# Sequence edits in a minibinder designed against acyl carrier protein

The target was acyl carrier protein from Pseudomonadota.

Target sequence: MSAPLGAQEERAWLDAPGVRGMMSRLLVENFDVEPHSLYSQARLDEDLCLDSLELVDFGMMLESQSGIELDVRVLNLAITLGDLADLVEAAQEMHKGGR

Starting binder sequence: PSIFEILASIFGSREELESVVEYLLGELRAEYKEFREIKKEVKKEIKKGEHSEELKDLLDELDEIQEEFKSIFILLRDLLREARR

This is the structural model for those sequences.
């Protein structure tokens, strides 16, 4: 009854609106990430193969497209793609709600 | 009295400085991708065992260069943040 989770999650990430879709496109286009590696539990270091400089660069691209500043120390706490997306979405919500 | 303010004055505007920084980031990204491939090839050659002492010295130098790449990235990121504020 269920579709294969890997194929379903990959499409969900690539087609997602907002942060998750933006992250997916940036990773594939600029960091040579294979689309099949786009799933919430993918490890940034082991599965996406991002080193520390590339994570800084990725964070800078995210800032450029989202308009918010991302603390490198916060980005370094993320272990998985899902963790990073959650942190960026939370930062974006705090930015919008800052009054 | 930041480095950003001095550079913005030299280049004439925040917008002009932002364009220069973005250009430099693009160039640096391309160089870093090539650098990573060189480092991977050096590691492969070390495993083959020929000239391994010279290649290990080269790898140490490449590690130092990698830290310089990171430092320059961080500087350019900070300039870009200021330009966009």
């Amino acid at each position: 009854m269920s579709a294969p989770l890997g194929a379903q999650e990959e499409r969900a990430w690539l087609d997602a609106p907002g942060v998750r879709g933006m992250m997916s496109r940036l990773l594939v286009e600029n960091f040579d990430v294979e689309p099949h590696s786009l799933y919430s539990q993918a490890r940034l270091d082991e599965d996406l193969c991002l080193d520390s400089l590339e994570l800084v660069d990725f964070g800078m691209m995210l800032e450029s497209q989202s308009g918010i500043e991302l603390d490198v120390r916060v980005l370094n706490l993320a272990i998985t793609l899902g963790d990073l997306a959650d942190l960026v979405e939370a930062a974006q919500e705090m930015h919008k709600g800052g009054r | 009295p930041s480095i950003f303010e001095i550079l913005a004055s030299i280049f004439g505007s925040r917008e002009e400085l932002e364009s220069v920084v973005e250009y430099l980031l693009g160039e640096l990204r391309a160089e870093y991708k090539e650098f990573r491939e060189i480092k991977k090839e050096v590691k492969k050659e070390i495993k083959k065992g020929e000239h391994s002492e010279e290649l290990k010295d080269l790898l140490d130098e490449l590690d130092e260069i990698q830290e310089e790449f990171k430092s320059i990235f961080i500087l350019l990121r900070d300039l870009l943040r200021e330009a966009r504020r």

All structures and outcomes described here were computed, and none was tested experimentally.

## 1. Phe73Glu and Ile74Tyr

The Phe73Glu/Ile74Tyr variant was predicted to be a greatly impaired binder relative to the starting sequence. Binder Phe73, in helix 3, had rested against target Leu53, Asp57 and Met60, while binder Ile74 only grazed target Val56. The variant could not be placed reliably. A carboxylate probably suited this partly nonpolar, partly acidic patch poorly, although the bulkier tyrosine may have contributed.

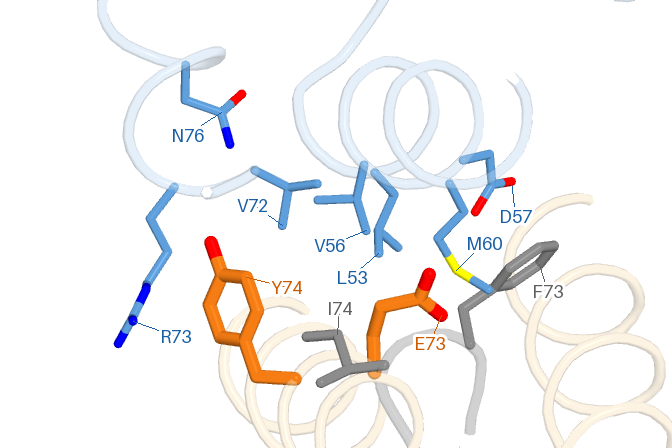
Phe73Glu and Ile74Tyr are shown with target Leu53, Val56, Asp57 and Met60, with old side chains gray, new ones orange and target residues blue. In every panel, a dashed line is a polar contact in that particular model; a bond that most other predictions lack is treated as absent in the text.

## 2. Arg36Phe and Phe73Arg

Once Arg36Phe and Phe73Arg were made, the predicted interaction was undermined. Binder Arg36, in helix 2, had formed salt bridges with target Asp51 and Glu54, which phenylalanine cannot make. The second edit put a charge where a ring had covered target Leu53 and Met60. No dependable binding arrangement emerged, and either edit could have been responsible.

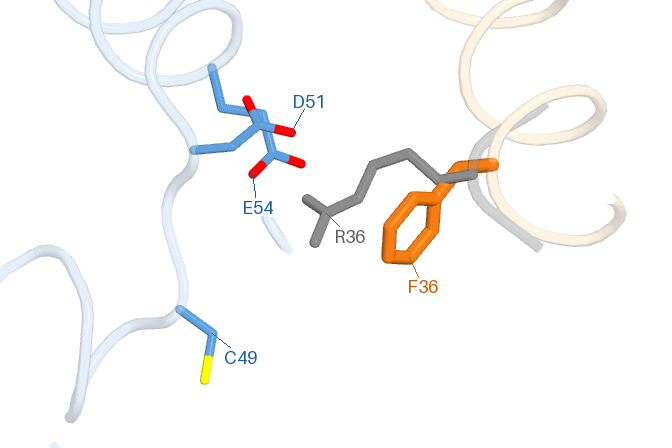
Arg36Phe is overlaid on the parent pose with target Cys49, Asp51 and Glu54.

## 3. Arg29Leu

Against the parent sequence, Arg29Leu was predicted to give a far poorer binder. Binder Arg29, in helix 2, had lain against target Asp57 and Met61 and formed a salt bridge with the aspartate. With leucine, the binder's position became uncertain. This single edit suggested that a nonpolar side chain could not replace arginine's charge and reach.

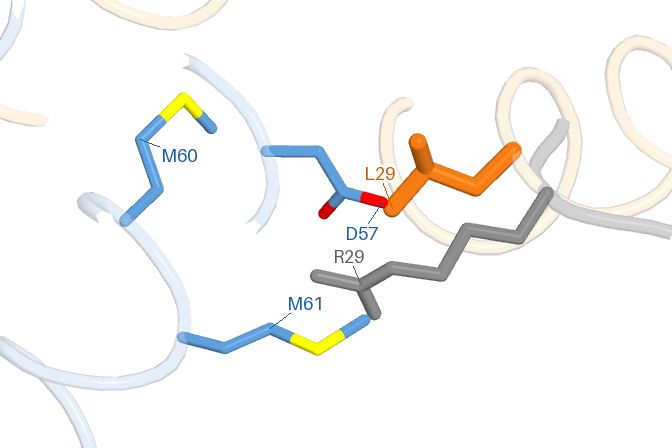
Arg29Leu is shown with target Asp57, Met60 and Met61.

## 4. Tyr32His and Arg36Lys

The Tyr32His/Arg36Lys variant was compared with the parent sequence, and its predicted binding was judged better. In binder helix 2, His32 kept tyrosine's hydrogen bond to target Asp51 and contact with target Leu53, while its other packing moved from target Asp51 to Glu54. Binder Lys36 retained the salt bridge to target Glu54 but exchanged that to Asp51 for a hydrogen bond to the target Cys49 backbone.

Elsewhere, binder Lys70 and Arg77 gained contact with target Ser52 and Val56, respectively, and binder Arg29 lost contact with target Met61. The shorter lysine may have fitted the acidic loop better, but neither edit was isolated. Both were carried forward.

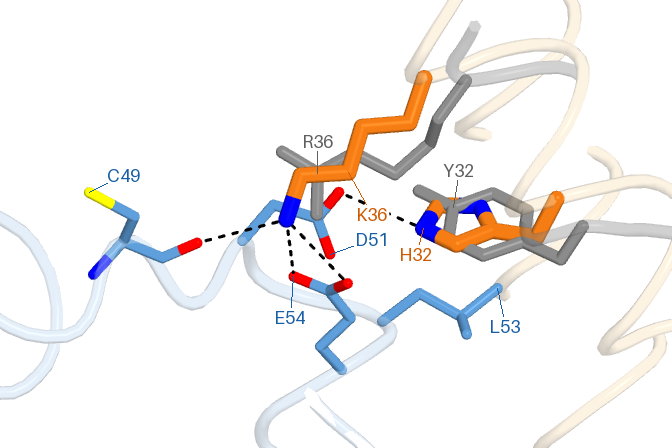
Tyr32His and Arg36Lys are shown with target Cys49, Asp51, Leu53 and Glu54.

## 5. Glu67Asp and Phe73Tyr

For Glu67Asp with Phe73Tyr, the computed verdict was an impaired binder. Shortening binder Glu67 removed a marginal contact with target Ser52. Binder Tyr73 gained a hydrogen bond to target Asp57 but lost phenylalanine's packing against target Val56 and Met60. The polar bond probably did not repay the lost nonpolar contact, although the two edits were not separated.

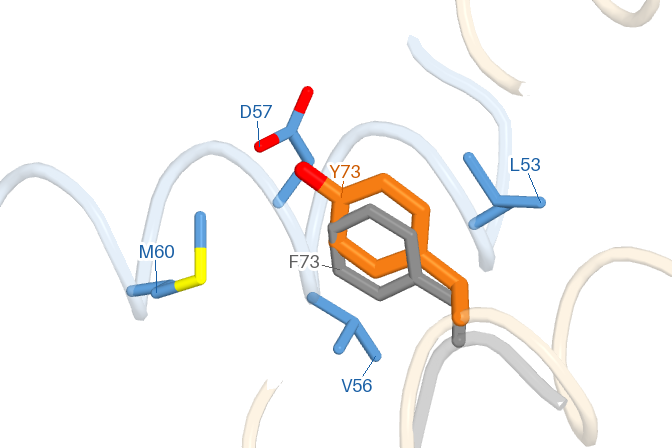
Phe73Tyr is shown with target Leu53, Val56, Asp57 and Met60.

## 6. His32Tyr and Lys70Met

Once His32Tyr and Lys70Met were made, the modelled interaction was strengthened. The restored binder Tyr32 kept the hydrogen bond to target Asp51 and lay against that residue as well as Leu53 and Glu54. Binder Met70, in helix 3, preserved lysine's contacts with target Ser52 and Leu53 and added Val56, plausibly because an uncharged, flexible chain suited that nonpolar surface.

Binder Lys36 also formed a salt bridge with target Asp51, and binder Arg29 and Arg81 gained packing against target Met61 and Glu63, respectively. Binder Arg77 lost contact with target Val56. Credit could not be divided between the edits, and both entered the parent sequence.

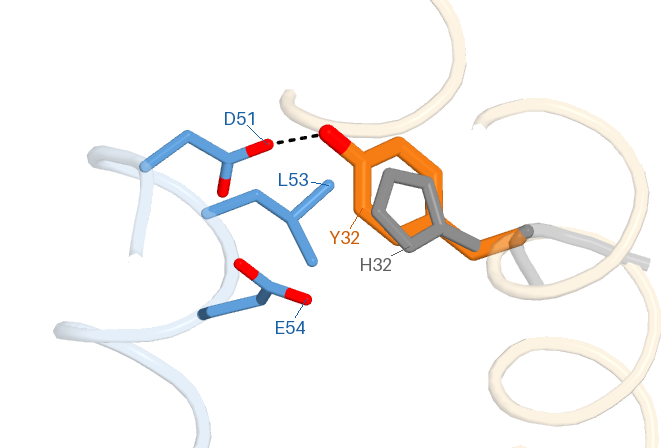
His32Tyr is shown with target Asp51, Leu53 and Glu54.

## 7. Leu25Tyr

Relative to the parent sequence, Leu25Tyr was predicted to leave a much poorer binder. Binder Leu25, in helix 2, had touched target Met60, whereas tyrosine hydrogen-bonded to target Asp57. Binder Phe73 simultaneously lost contact with target Val56, Asp57 and Met60, suggesting that the larger polar ring disrupted the neighbouring packing.

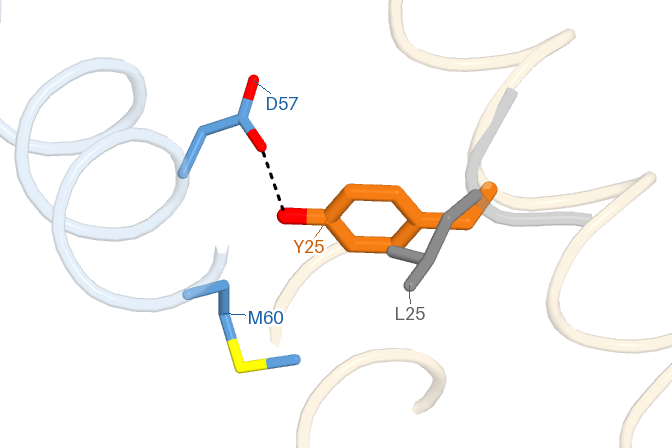
Leu25Tyr is shown with target Asp57 and Met60.

## 8. Met70Ile

When Met70Ile was assessed against the parent sequence, its computed binding was far worse. Isoleucine retained contact with target Leu53 but not Ser52 or Val56, and binder Lys36 lost its salt bridge to target Asp51. Hydrophobicity alone appeared insufficient, as the shorter, β-branched chain probably could not span the same surface.

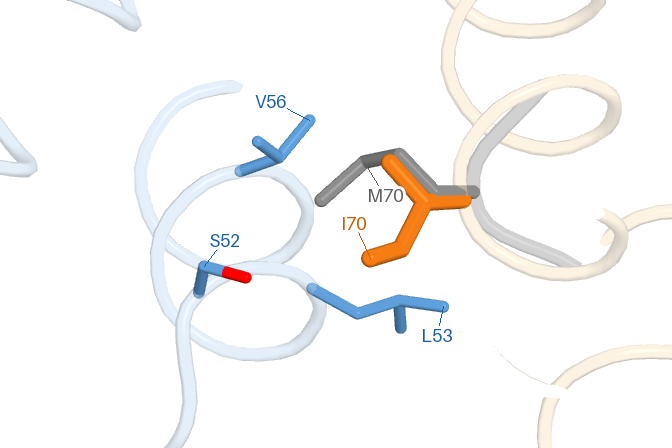
Met70Ile is shown with target Ser52, Leu53 and Val56.

## 9. Phe73Leu

For Phe73Leu, the predicted verdict was an improved binder. Leucine met the same target residues as phenylalanine, namely Leu53, Val56, Asp57 and Met60, while the salt bridge from binder Lys36 to target Asp51 disappeared. These contacts did not explain the gain, although a smaller aliphatic chain may have fitted more comfortably. The edit was carried forward.

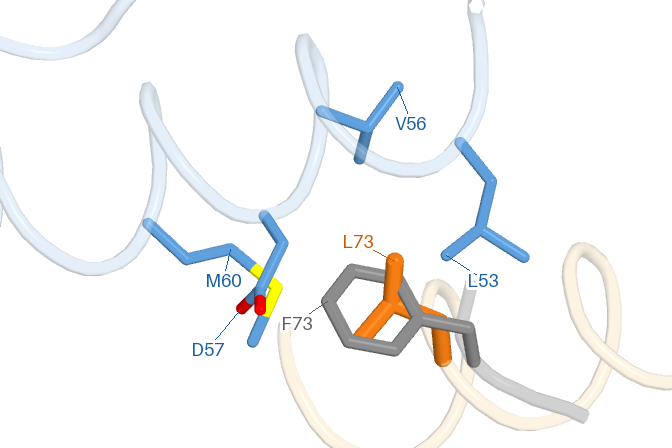
Phe73Leu is shown with target Leu53, Val56, Asp57 and Met60.

## 10. Ser19Arg and Gln66Phe

Once Ser19Arg and Gln66Phe were introduced, the predicted interaction was severely undermined. Binder position 19 made no persistent target contact before or after. Binder Gln66, in helix 3, had brushed target Asp51 and Leu53, and phenylalanine settled against the leucine. Binder Arg81 lost its packing against target Glu63, but these modest changes did not account for so large a decline.

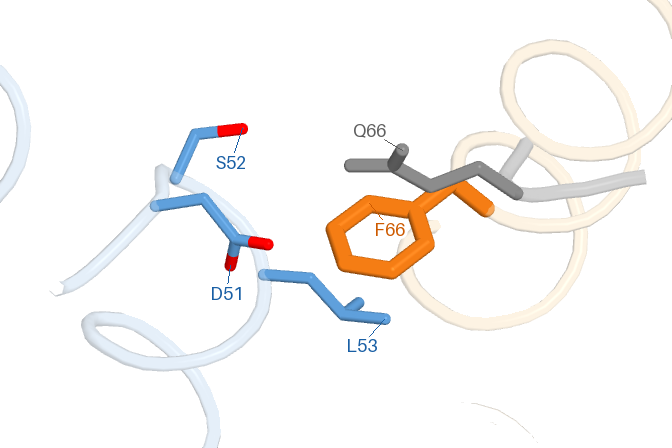
Gln66Phe is shown with target Asp51, Ser52 and Leu53.

## 11. Leu17Val and Gln66Phe

Against the parent sequence, Leu17Val with Gln66Phe was predicted to give a far poorer binder. Binder position 17 had no lasting target contact, and in this step binder Phe66 only skimmed target Leu53. Binder Arg77 gained a salt bridge with target Glu63, while binder Arg81 lost packing there and paired with target Glu69. The contacts left the outcome unexplained, though valine may have destabilized helix 2.

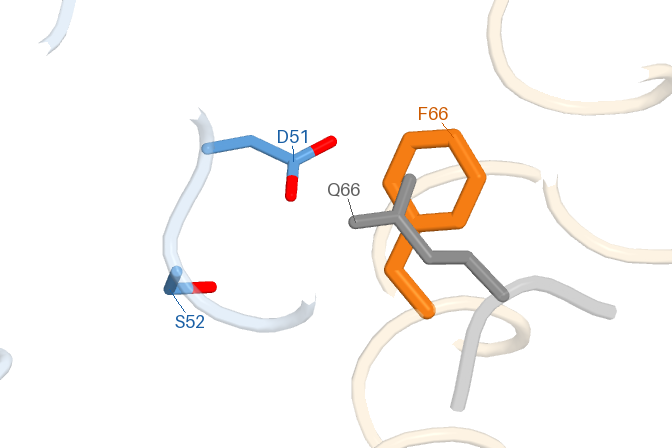
Gln66Phe is shown with target Asp51 and Ser52.

## 12. Arg29Asn and Leu73Val

The Arg29Asn/Leu73Val variant was weighed against the parent sequence, and its modelled binding was judged far worse. No reliable complex was obtained. Asparagine could not supply the salt bridge to target Asp57, and valine was possibly too short to cover target Leu53, Val56 and Met60. Given step 3, losing the arginine may have been sufficient.

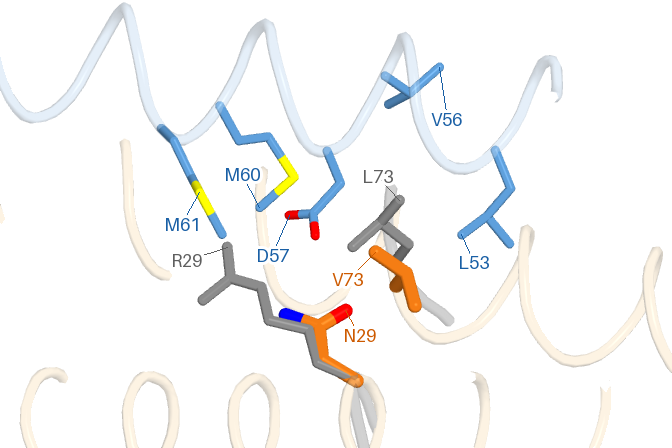
Arg29Asn and Leu73Val are overlaid on the parent pose with target Leu53, Val56, Asp57, Met60 and Met61.

## 13. Lys36Phe and Arg84Thr

For Lys36Phe with Arg84Thr, the computed verdict was a severely impaired binder. Binder Lys36 had engaged target Glu54 and the Cys49 backbone, while binder Arg84, late in helix 3, had hydrogen-bonded to target Ser64. The variant's placement was uncertain, perhaps because polar anchors were removed from both ends of the interface.

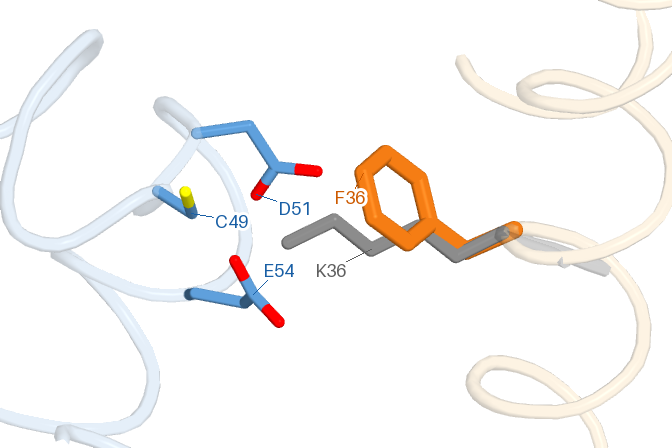
Lys36Phe is overlaid on the parent pose with target Cys49, Asp51 and Glu54.

## 14. Lys33Tyr and Phe69Leu

Once Lys33Tyr and Phe69Leu were made, the expected interaction was greatly weakened. Binder Lys33 had only lightly touched target Asn30 and Asp32, as had binder Phe69 target Leu53, yet the variant found no convincing orientation. Such faint contacts did not explain this; reduced attraction to the acidic target or altered packing within the binder may have contributed.

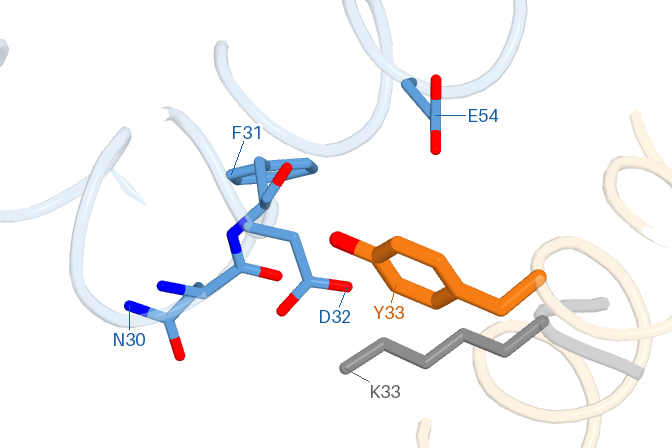
Lys33Tyr is overlaid on the parent pose with target Asn30, Phe31, Asp32 and Glu54.

## 15. Gln66Phe and Arg81His

Compared with the parent sequence, Gln66Phe with Arg81His was predicted to leave a much poorer binder. Binder Arg81 had contacted target Glu63 and Glu69, forming a salt bridge with the former, whereas the shorter, mostly neutral histidine held neither. Binder Arg77 paired with target Glu63 instead, binder Phe66 rested on target Leu53, and binder Tyr32 lost packing against target Asp51. Because Gln66Phe also accompanied large declines in steps 10 and 11, histidine could not be blamed alone.

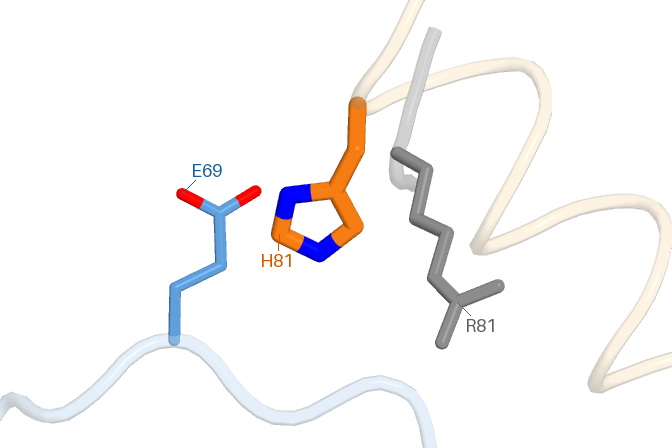
Arg81His is shown with target Glu69, with the parent binder overlaid on the variant's pose.

## 16. Tyr32Phe and Phe69Trp

The Tyr32Phe/Phe69Trp variant was evaluated against the parent sequence, and its predicted binding was far worse. Lacking the hydroxyl, binder Phe32 lost the hydrogen bond to target Asp51 and contacted only target Leu53, which binder Trp69, like its predecessor, scarcely reached.

Binder Gln66 gained packing against target Leu53, and binder Met70 and Ile74 against target Arg73. Binder Leu73 and Arg81 lost packing against target Val56 and Glu63, respectively. The missing hydrogen bond or the larger indole may have shifted the binder.

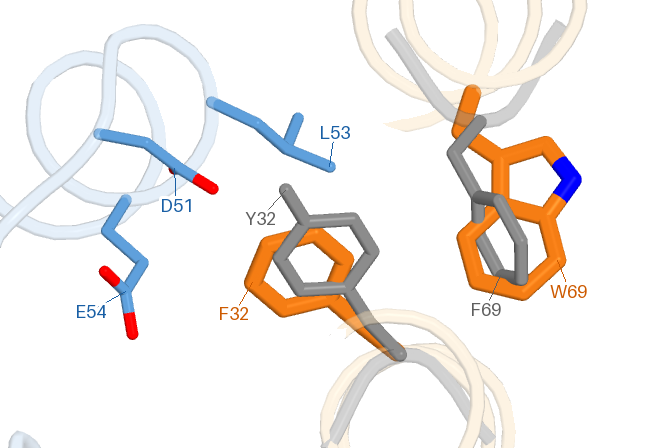
Tyr32Phe and Phe69Trp are shown with target Asp51, Leu53 and Glu54.

## 17. Arg29Gln and Lys33Phe

For Arg29Gln with Lys33Phe, the predicted verdict was a greatly impaired binder. The edits removed two positive charges from helix 2, one paired with target Asp57 and the other near target Asn30 and Asp32. The variant could not be positioned with confidence, consistent with a need for charge at binder position 29, although this step did not isolate it.

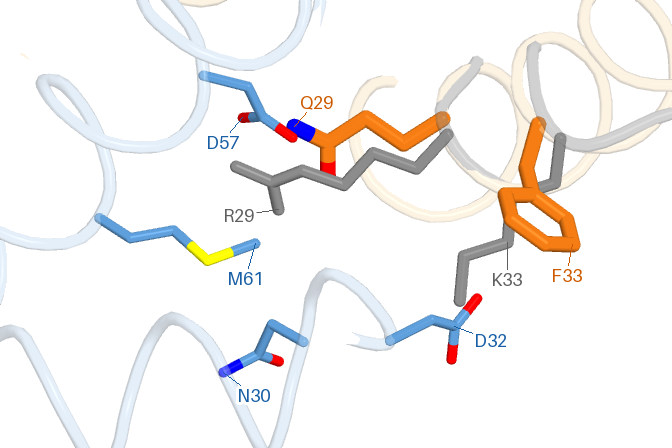
Arg29Gln and Lys33Phe are overlaid on the parent pose with target Asn30, Asp32, Asp57 and Met61.

## Final design and target preferences

The best design arose in step 9 and was predicted to bind far better than the start, with a confidently modelled interface. It carried Arg36Lys, Lys70Met and Phe73Leu.

Final binder sequence: PSIFEILASIFGSREELESVVEYLLGELRAEYKEFKEIKKEVKKEIKKGEHSEELKDLLDELDEIQEEFMSILILLRDLLREARR

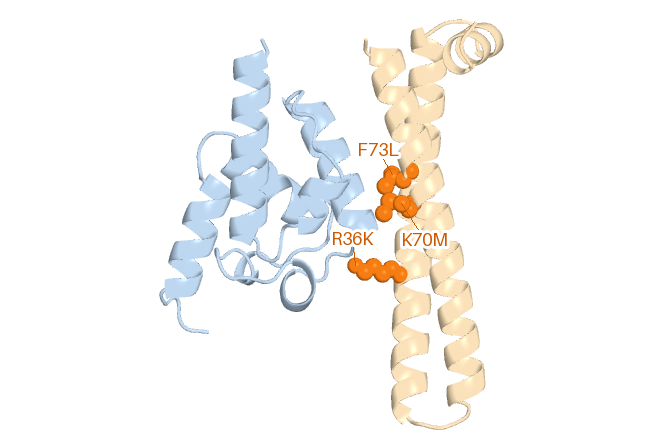
The final complex is shown with the target pale blue, the binder pale orange and side chains that differ from the start as orange spheres.

The predictions favored a nonpolar centre, with binder Leu25, Met70 and Leu73 together covering target Leu53, Val56 and Met60. A long, flexible chain suited position 70, and leucine suited positions 25 and 73. Around this centre they favored cations and hydrogen-bond donors: binder Arg29 for target Asp57, binder Tyr32 for target Asp51, and binder Lys36 for target Glu54 and the Cys49 backbone. Binder Arg77, Arg81 and Arg84 extended the interface to target Met60, Glu63 and Ser64, respectively, although none was edited alone.

The predictions most directly disfavored tyrosine at binder position 25, leucine at 29 and isoleucine at 70. On the weaker evidence of paired edits, they also argued against polar or charged residues at 73, phenylalanine at 66, loss of the donor at 32, and removal of the positive charges facing this acidic target.